The starting design was an 83-residue helical minibinder directed at the conjugal transfer protein TraD from Chlamydiia, or possibly at one domain of that protein.

Target sequence: MDLNLEEEKKKLALKKSRIEAKEKRLKEKERKVRTRRLIELGGLVSKAGIEELNNNALLGALLDIKEKLKEESTVKKWKDKGAAAFEKDKAENGEALIVSFDAEPPREAKDILRNLGLRWNRFRREWQGYGKKDLLEKELKEFGAMIESVE

Starting binder sequence: PSKEEQLDALEDEEDSLEDDFEDALKLEVKRFKSRLRKVAGTGDEAEIAAIYRAFTTFVVEQTKNHIRWLEELEEQEEAVLAQ

A model of the two together, with the target as the first chain:
Amino acid sequence: MDLNLEEEKKKLALKKSRIEAKEKRLKEKERKVRTRRLIELGGLVSKAGIEELNNNALLGALLDIKEKLKEESTVKKWKDKGAAAFEKDKAENGEALIVSFDAEPPREAKDILRNLGLRWNRFRREWQGYGKKDLLEKELKEFGAMIESVE
Amino acid sequence: PSKEEQLDALEDEEDSLEDDFEDALKLEVKRFKSRLRKVAGTGDEAEIAAIYRAFTTFVVEQTKNHIRWLEELEEQEEAVLAQ
């Protein structure tokens, strides 16, 4: 009886320590979300081909863009131009894909998937990632892969 | 491996489970939107309803799996603590 109570206290203390570690990891994830947003914005700067601008020059250009926000037609034109650039990038670099099989695929198929950057997801029971649909269909034709674009 | 090492490995597995769940839900939202776009303007109410049903079924069933797998990890933790 007393030994069981002492074991429960020990178990609770360890659970408390693990909860504190989870809280620390959640705080890090929150910082990563903010950092990921900043990285996404930097990715847009790189995609536009202006990442090599001096920091002062880049800020100055962004402030000039801010002055032009007063015109709604300008923002619409920018949205259309950006959308066109993203579609071109999708054609060159791929799209979000899901790959599934009726039965567990052989190691050869799994290696192809991993080499092309797809990952297994236990909840979906599917391979997922970013890739070129035509390439995956060609490489996985003999293994019976079912490939779906989710874009 | 020590108890601490075993518990650390279980915590890493739990983090992986959480990441996989988040990724699965995000991708299902994308698949849901993609499927709805493909039937937009067709007026096919049965297909639209099937797309909604597939989405809600996925969310419910995978939330159940998520809970079950978390419970299995807690059982493994308790087994390590009992050693």
């Amino acid at each position: 009886m007393d030994l069981n109570l002492e074991e429960e206290k020990k178990k609770l203390a360890l659970k408390k320590s693990r909860i504190e570690a989870k809280e620390k990891r959640l705080k890090e994830k929150e910082r990563k979300v903010r950092t990921r947003r900043l990285i996404e914005l930097g990715g847009l700067v790189s995609k536009a081909g202006i990442e090599e601008l001096n920091n002062n020059a880049l800020l100055g250009a962004l402030l000039d863009i801010k002055e032009k926000l007063k015109e709604e037609s300008t923002v619409k034109k920018w949205k259309d131009k950006g959308a066109a650039a993203f579609e071109k990038d999708k054609a060159e670099n791929g799209e979000a894909l899901i790959v599934s099989f009726d039965a567990e695929p052989p190691r050869e198929a799994k290696d192809i998937l991993r080499n092309l950057g797809l990952r297994w997801n236990r909840f979906r029971r599917e391979w997922q990632g970013y890739g070129k649909k035509d390439l995956l269909e060609k490489e996985l034709k003999e293994f019976g892969a079912m490939i779906e674009s989710v874009e | 491996p020590s108890k601490e090492e075993q518990l650390d490995a279980l915590e890493d597995e739990e983090d992986s489970l959480e990441d996989d769940f988040e990724d699965a839900l995000k991708l299902e939202v994308k698949r849901f939107k993609s499927r709805l776009r493909k039937v937009a303007g067709t007026g096919d109410e049965a297909e639209i309803a099937a797309i909604y049903r597939a989405f809600t079924t996925f969310v419910v069933e995978q939330t159940k799996n998520h809970i079950r797998w978390l419970e299995e990890l807690e059982e493994q933790e308790e087994a390590v603590l009992a050693q």

The binder sat with two helices against the target. Around the target's Arg122, Phe123 and Arg124 loop, it placed Leu17, Asp20, Phe21 and Ala24 from its first helix and Phe58, Gln62, His66 and Trp69 from its second. Acidic residues early in the first helix faced a basic target helix bearing Arg18, Lys22, Arg25 and Lys29. Farther along, the binder's Leu27 and Arg31 met the target's strands and C-terminal end.

All structures here were modelled, and every effect on binding was judged by computation, not measured. Each design was compared with the baseline, the best design up to that point.

In this binder, changing Glu13 to Asp together with Asn65 to Phe was predicted to reduce binding sharply. Glu13, in the first helix, had formed a salt bridge with the target's Arg122, while Asn65, in the second, had only grazed Phe123. The variant could not be placed reliably on the target. A bulky ring beside the loop or a shortened acid might have been responsible, but this pair alone could not distinguish them. Both changes were dropped.

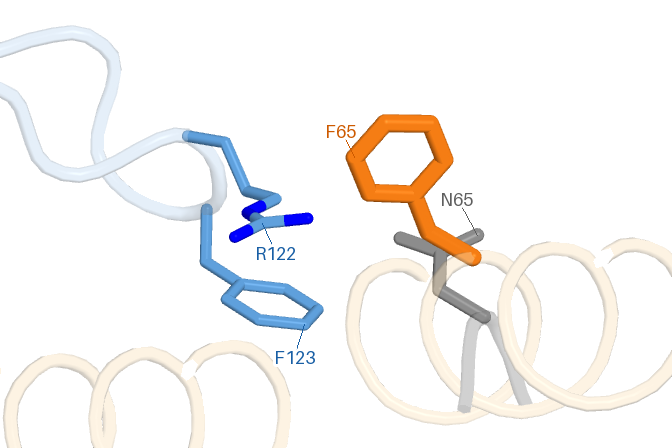
Binder Asn65 to Phe near Arg122 and Phe123, with the old side chain in gray, the new one in orange and target residues in blue. Each close-up shows one of several predicted models, with close polar atoms joined by dashes; the text follows the consensus of the predictions, so the two can differ.

The Asp15 to Phe variant was expected to bind about as well as the baseline. This first-helix position exchanged a salt bridge with the target's Arg25 for packing against Arg25 and Lys29, whose long carbon stems can support a ring. Elsewhere, the binder's Lys30 and Ser34 lost contact with Val150. Gains and losses seemed to balance, and Asp15 stayed.

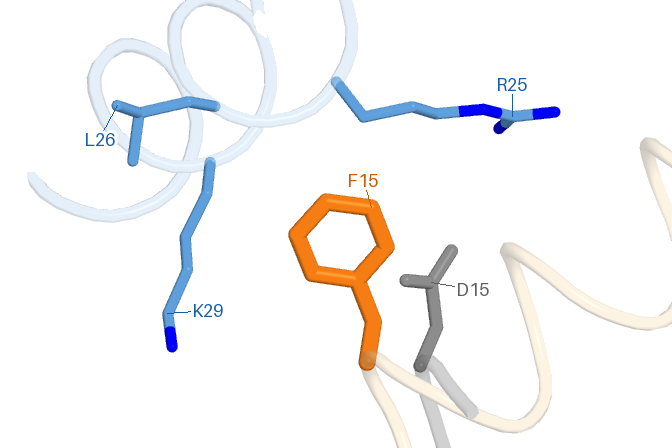
Binder Asp15 to Phe beside the target's Arg25, Leu26 and Lys29.

What Asp20 to Asn and Gln62 to Arg did together was greatly reduce predicted binding. Asp20 had made a salt bridge with the target's Arg122, a backbone hydrogen bond with Asn121, and packing contacts with Arg122 and Phe123. Gln62 had rested on Phe123. No dependable complex emerged. Removing a negative charge and adding a positive one beside an arginine-rich loop was plausibly unfavorable, though neither change could be blamed individually. Neither was kept.

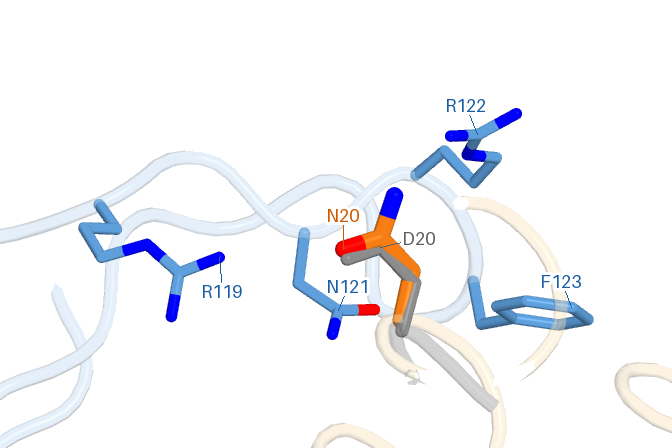
Binder Asp20 to Asn, laid onto the earlier pose, with the target's Arg119, Asn121, Arg122 and Phe123.

Carrying Leu7 to Glu, the binder formed an interaction expected to match that of the baseline. Leu7, near the start of the first helix, had a backbone hydrogen bond with the target's Arg18. Glu7 found no lasting partner despite the basic residues nearby, and the binder's Lys26 came close to the like-charged Arg36. The original contact appeared dispensable, and the baseline stood.

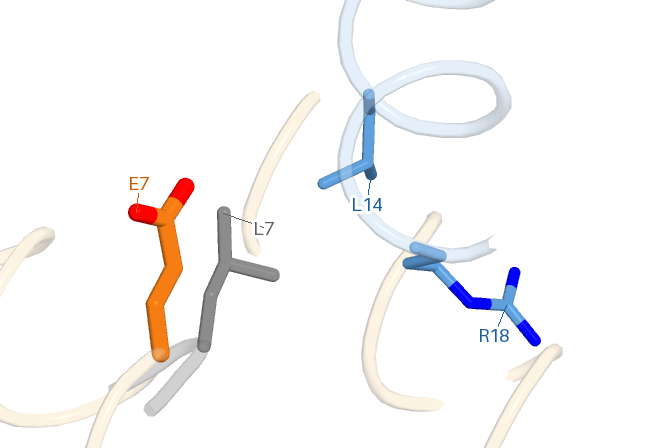
Binder Leu7 to Glu near the target's Leu14 and Arg18.

Changing Trp69 to Val reduced binding in the model. The broad indole on the second helix had covered the target's Arg122 and Phe123, offering a surface suited to both a guanidinium group and an aromatic ring. With valine, the binder had no well-defined position on the target, probably because so small a side chain could not replace that cover. Trp69 was retained.

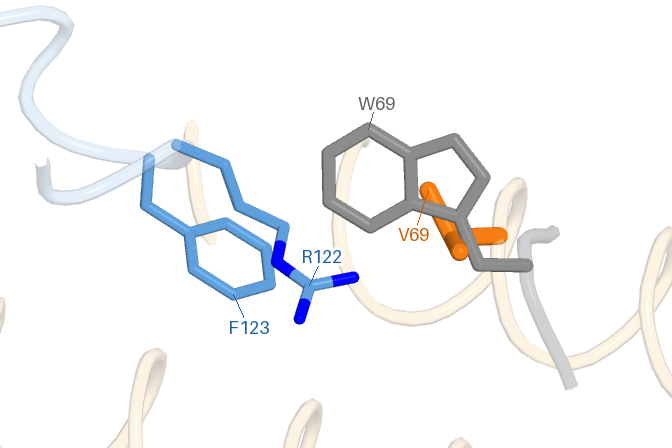
Binder Trp69 to Val beside the target's Arg122 and Phe123.

The Leu81 to Arg variant was predicted to bind about as avidly as the baseline. Leu81, at the end of the second helix, had leaned on the target's Lys11 and Leu14, whereas Arg81 made no persistent contact. The binder also lost a salt bridge from Glu77 to Arg18 and gained one from Asp20 to Arg119. Packing at this tip seemed to matter little, and the change was not adopted.

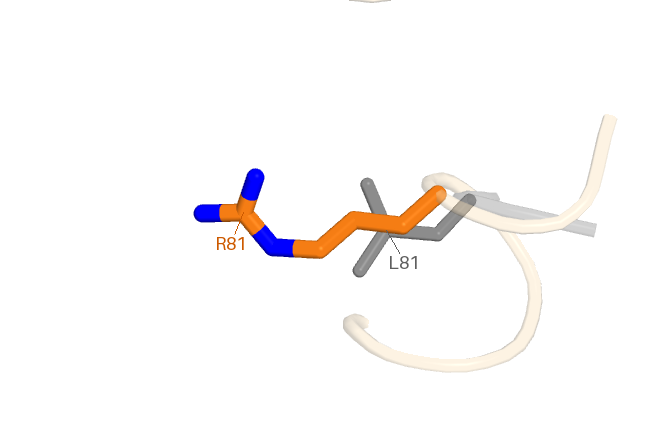
Binder Leu81 to Arg, with the old binder laid onto the new pose and no target residue close enough to draw.

What Glu11 to Asp did was boost predicted binding. Glu11 had both packed against and formed a salt bridge with the target's Arg25. Asp11 kept the packing but paired its charge with Arg18. On the binder's second helix, Glu77 gained a salt bridge with Lys22, and Leu81 settled against Arg18. The shorter acid may have let both helices fit the basic target helix more comfortably. This design became the baseline.

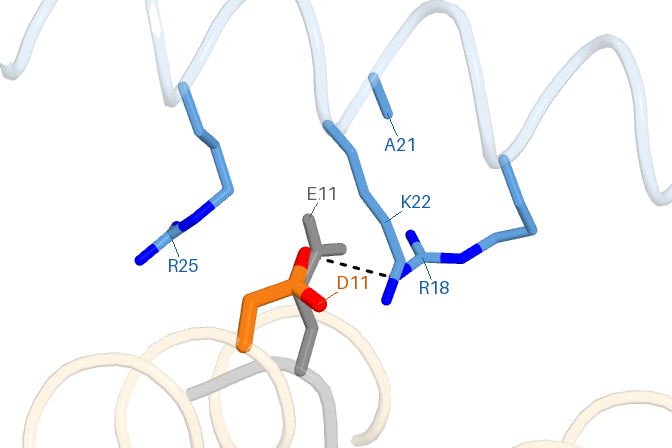
Binder Glu11 to Asp among the target's Arg18, Ala21, Lys22 and Arg25.

Carrying Leu17 to Gln and Asp20 to Ile, the binder formed a far weaker computed interaction than the baseline did. Both original residues had packed on the target's Arg122 and Phe123, with Asp20 also supplying its salt bridge. The variant yielded no trustworthy arrangement. It put a polar group where a hydrophobic one had fitted and a hydrocarbon where a charge had paired, and either could have hurt. Both severe losses involving Asp20 hinted that its charge mattered, but each included a second change. The pair was discarded.

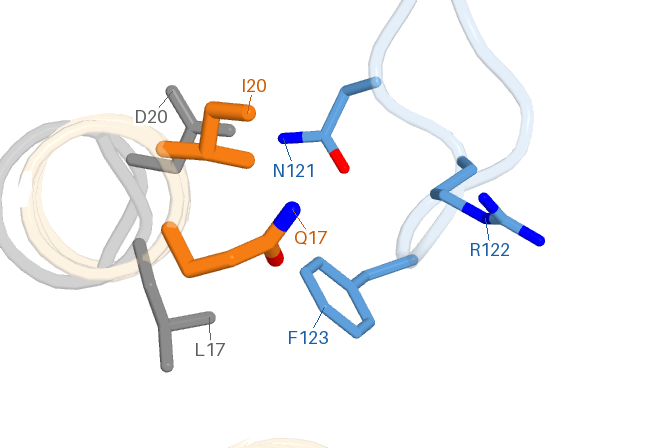
Binder Leu17 to Gln and Asp20 to Ile beside the target's Asn121, Arg122 and Phe123.

On its own, Glu13 to Asp did not appreciably alter predicted binding. The shorter acid still reached the target's Arg122, although the binder's Asp20 stopped packing on that residue. This tolerance pointed to Asn65 to Phe as the likelier cause of the first design's loss, with the caution that the baseline had since changed. Glu13 remained.

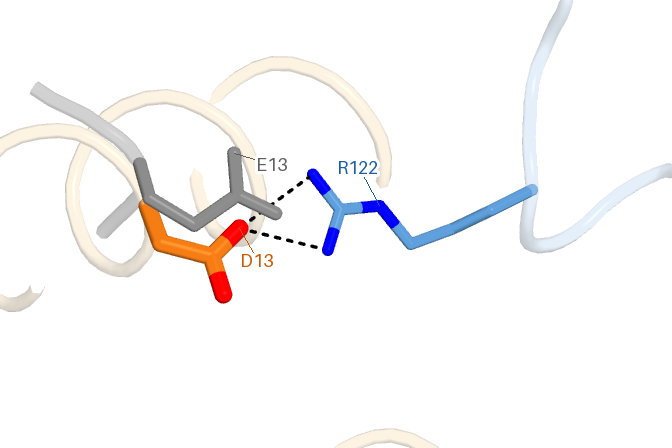
Binder Glu13 to Asp next to the target's Arg122.

The variant combining Leu7 to Phe with Lys26 to Glu was expected to bind about as well as the baseline. Leu7 by now packed on the target's Arg18, and the larger Phe7 reached Leu14 as well. Position 26, midway along the first helix, had no regular partner with either charge. The binder's Leu81 lost Arg18 and gained Lys15. The extra packing brought no evident net benefit, and neither change was taken forward.

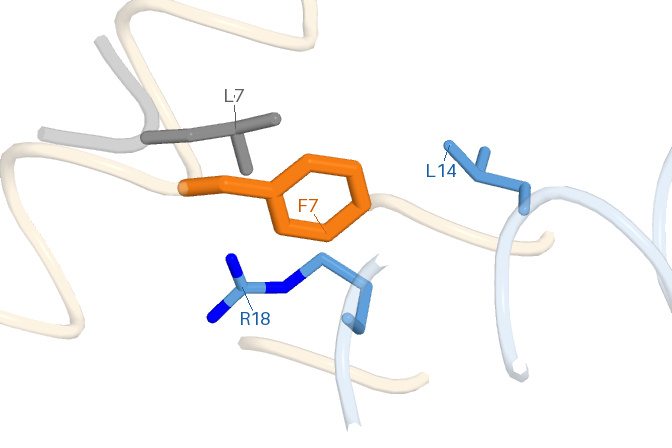
Binder Leu7 to Phe beside the target's Leu14 and Arg18.

What Arg31 to Ala did was weaken the modelled binding. Arg31 had bridged the target's Glu126 and Glu148 and packed on Val150, while sitting near the like-charged Arg124. Alanine held none of these contacts. The binder also lost the salt bridge from Arg35 to Glu148, the backbone hydrogen bond from Ala24 to Arg124, and Asp20's packing on Arg122. Pairing with this acidic patch apparently outweighed any repulsion, so Arg31 stayed.

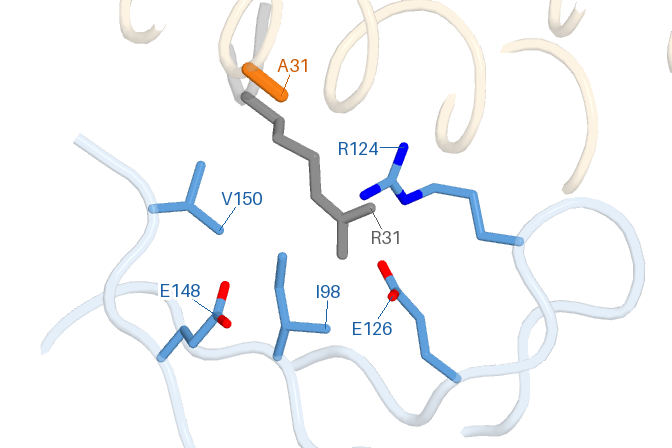
Binder Arg31 to Ala among the target's Ile98, Arg124, Glu126, Glu148 and Val150.

Carrying Leu7 to Phe and Leu27 to Met, the binder formed an interaction predicted to be stronger than the baseline's. Phe7 again added the target's Leu14 to its contact with Arg18. Met27 kept leucine's packing on Ile98, Arg124 and Gln128, but exchanged Val150 for Ala96. Nearby, the binder's Asp23 gained a backbone hydrogen bond with Gln128, and Arg31 packed on Ile98. Asp11 gained a salt bridge with Lys22, while Glu77 lost its own, and Ala24 and Leu81 each lost some packing.

Flexible, unbranched methionine may have fitted the strands better. Since Phe7 had given no gain alongside Glu26, Met27 was the likelier contributor, but it was never tested alone. Both changes entered the baseline.

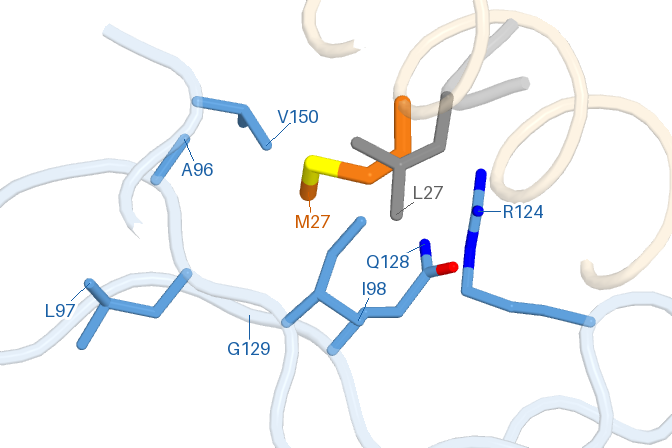
Binder Leu27 to Met against the target's Ala96, Leu97, Ile98, Arg124, Gln128, Gly129 and Val150.

In this binder, Asp15 to Phe boosted predicted binding. Asp15 had been forming salt bridges with the target's Arg25 and Lys29, but Phe15 lay farther along that helix, on Lys32, Val33 and Arg36. Its binder neighbors shifted in the same direction. Phe7 moved from Arg18 to Arg25, Asp11 left Arg18 and Lys22 and packed on Lys32, and Asp8 formed a salt bridge with Lys32.

The same change had been neutral in the starting design, where the ring lay on Arg25 and Lys29. The intervening changes may have allowed it to reach a better seat, a valine flanked by two long side chains. Phe15 joined the baseline.

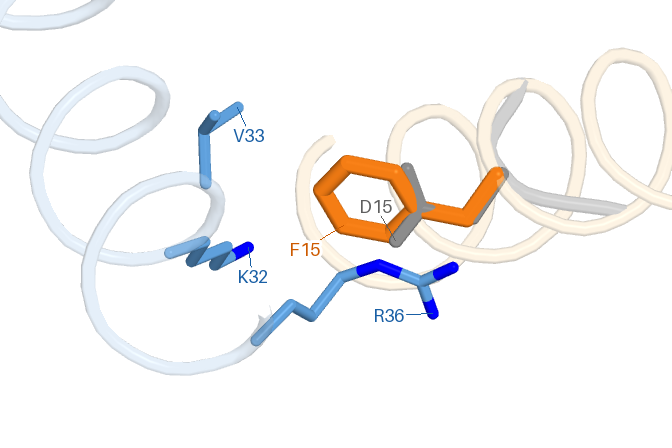
Binder Asp15 to Phe with the target's Lys32, Val33 and Arg36, the old binder laid onto the new pose.

The His66 to Phe variant was predicted to bind less avidly than the baseline. Both rings packed on the target's Phe123 from the second helix, so that contact did not explain the loss. Farther away, the binder's Phe7 and Asp11 slid back to Arg18, and Asp8 and Asp11 lost Lys32. His66 was kept.

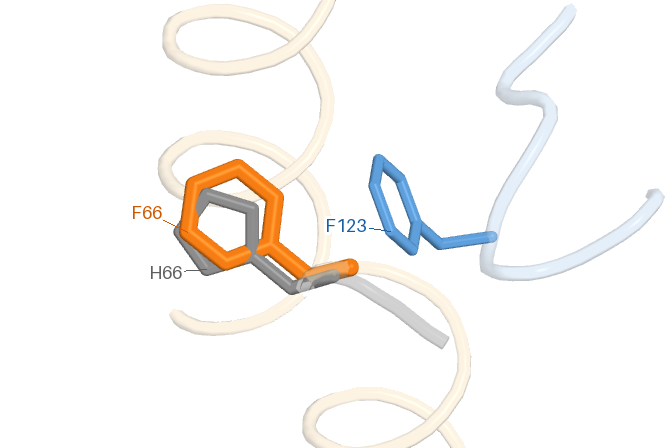
Binder His66 to Phe beside the target's Phe123, with the old binder laid onto the new pose.

What Gln62 to Thr did was lower the expected binding. Threonine still touched the target's Phe123, though a short, branched side chain may have covered it less well than glutamine. Again the binder's Phe7 and Asp11 returned to Arg18, and the Lys32 contacts of Asp8 and Asp11 disappeared. The change was set aside.

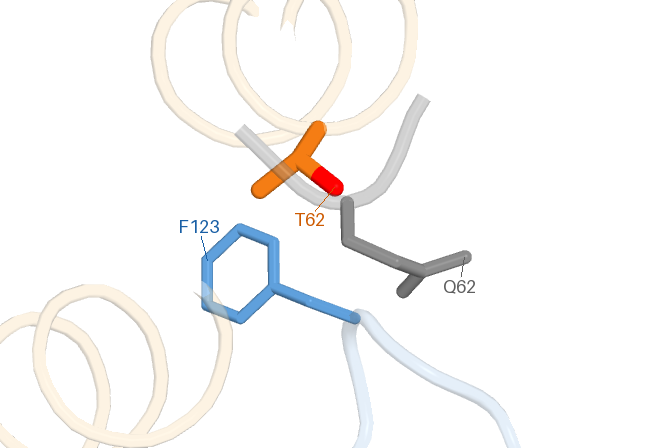
Binder Gln62 to Thr beside the target's Phe123.

Carrying His66 to Asn, the binder formed a weaker predicted interaction than the baseline did. Asn66 still packed on the target's Phe123, but the same retreat toward Arg18 followed, now with a salt bridge from the binder's Asp12 to Arg25. Since neither a nonpolar ring nor a small amide matched histidine, its combination of ring shape and polarity may have mattered, although the contacts did not show how. His66 stayed.

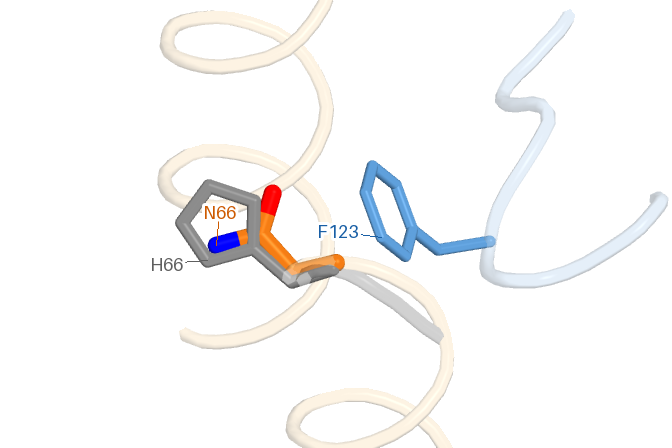
Binder His66 to Asn beside the target's Phe123, with the old binder laid onto the new pose.

The best design overall therefore carried Leu7 to Phe, Glu11 to Asp, Asp15 to Phe and Leu27 to Met. Its interface was modelled with confidence, and it was predicted to bind far better than the start.

Final binder sequence: PSKEEQFDALDDEEFSLEDDFEDALKMEVKRFKSRLRKVAGTGDEAEIAAIYRAFTTFVVEQTKNHIRWLEELEEQEEAVLAQ

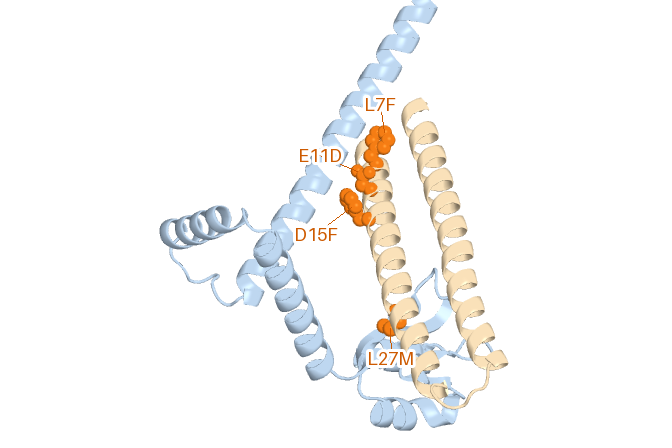
The final complex, with the target in pale blue, the binder in pale orange and side chains that differ from the start as orange spheres.

For this target, the predictions favored preserving the binder's grip on the Arg122 to Arg124 loop. That meant hydrophobic Leu17 and Phe21, a large aromatic at 69, Gln62 and His66 around the target's Phe123, and acids at 13, 20 and 28 facing its arginines. Against the target's strands, they favored a long basic side chain at 31 for Glu126 and Glu148, and probably methionine at 27. Along the target's basic helix, they favored a short acid at 11 and, with the other retained changes present, an aromatic at 15 resting on Lys32, Val33 and Arg36. Binder positions 7 and 81 appeared more forgiving.

The predictions argued against shrinking Trp69 or Arg31, against replacing Gln62 or His66 merely because the substitute still touched Phe123, and, less certainly, against removing Asp20's charge, making position 17 polar or placing a bulky ring at 65.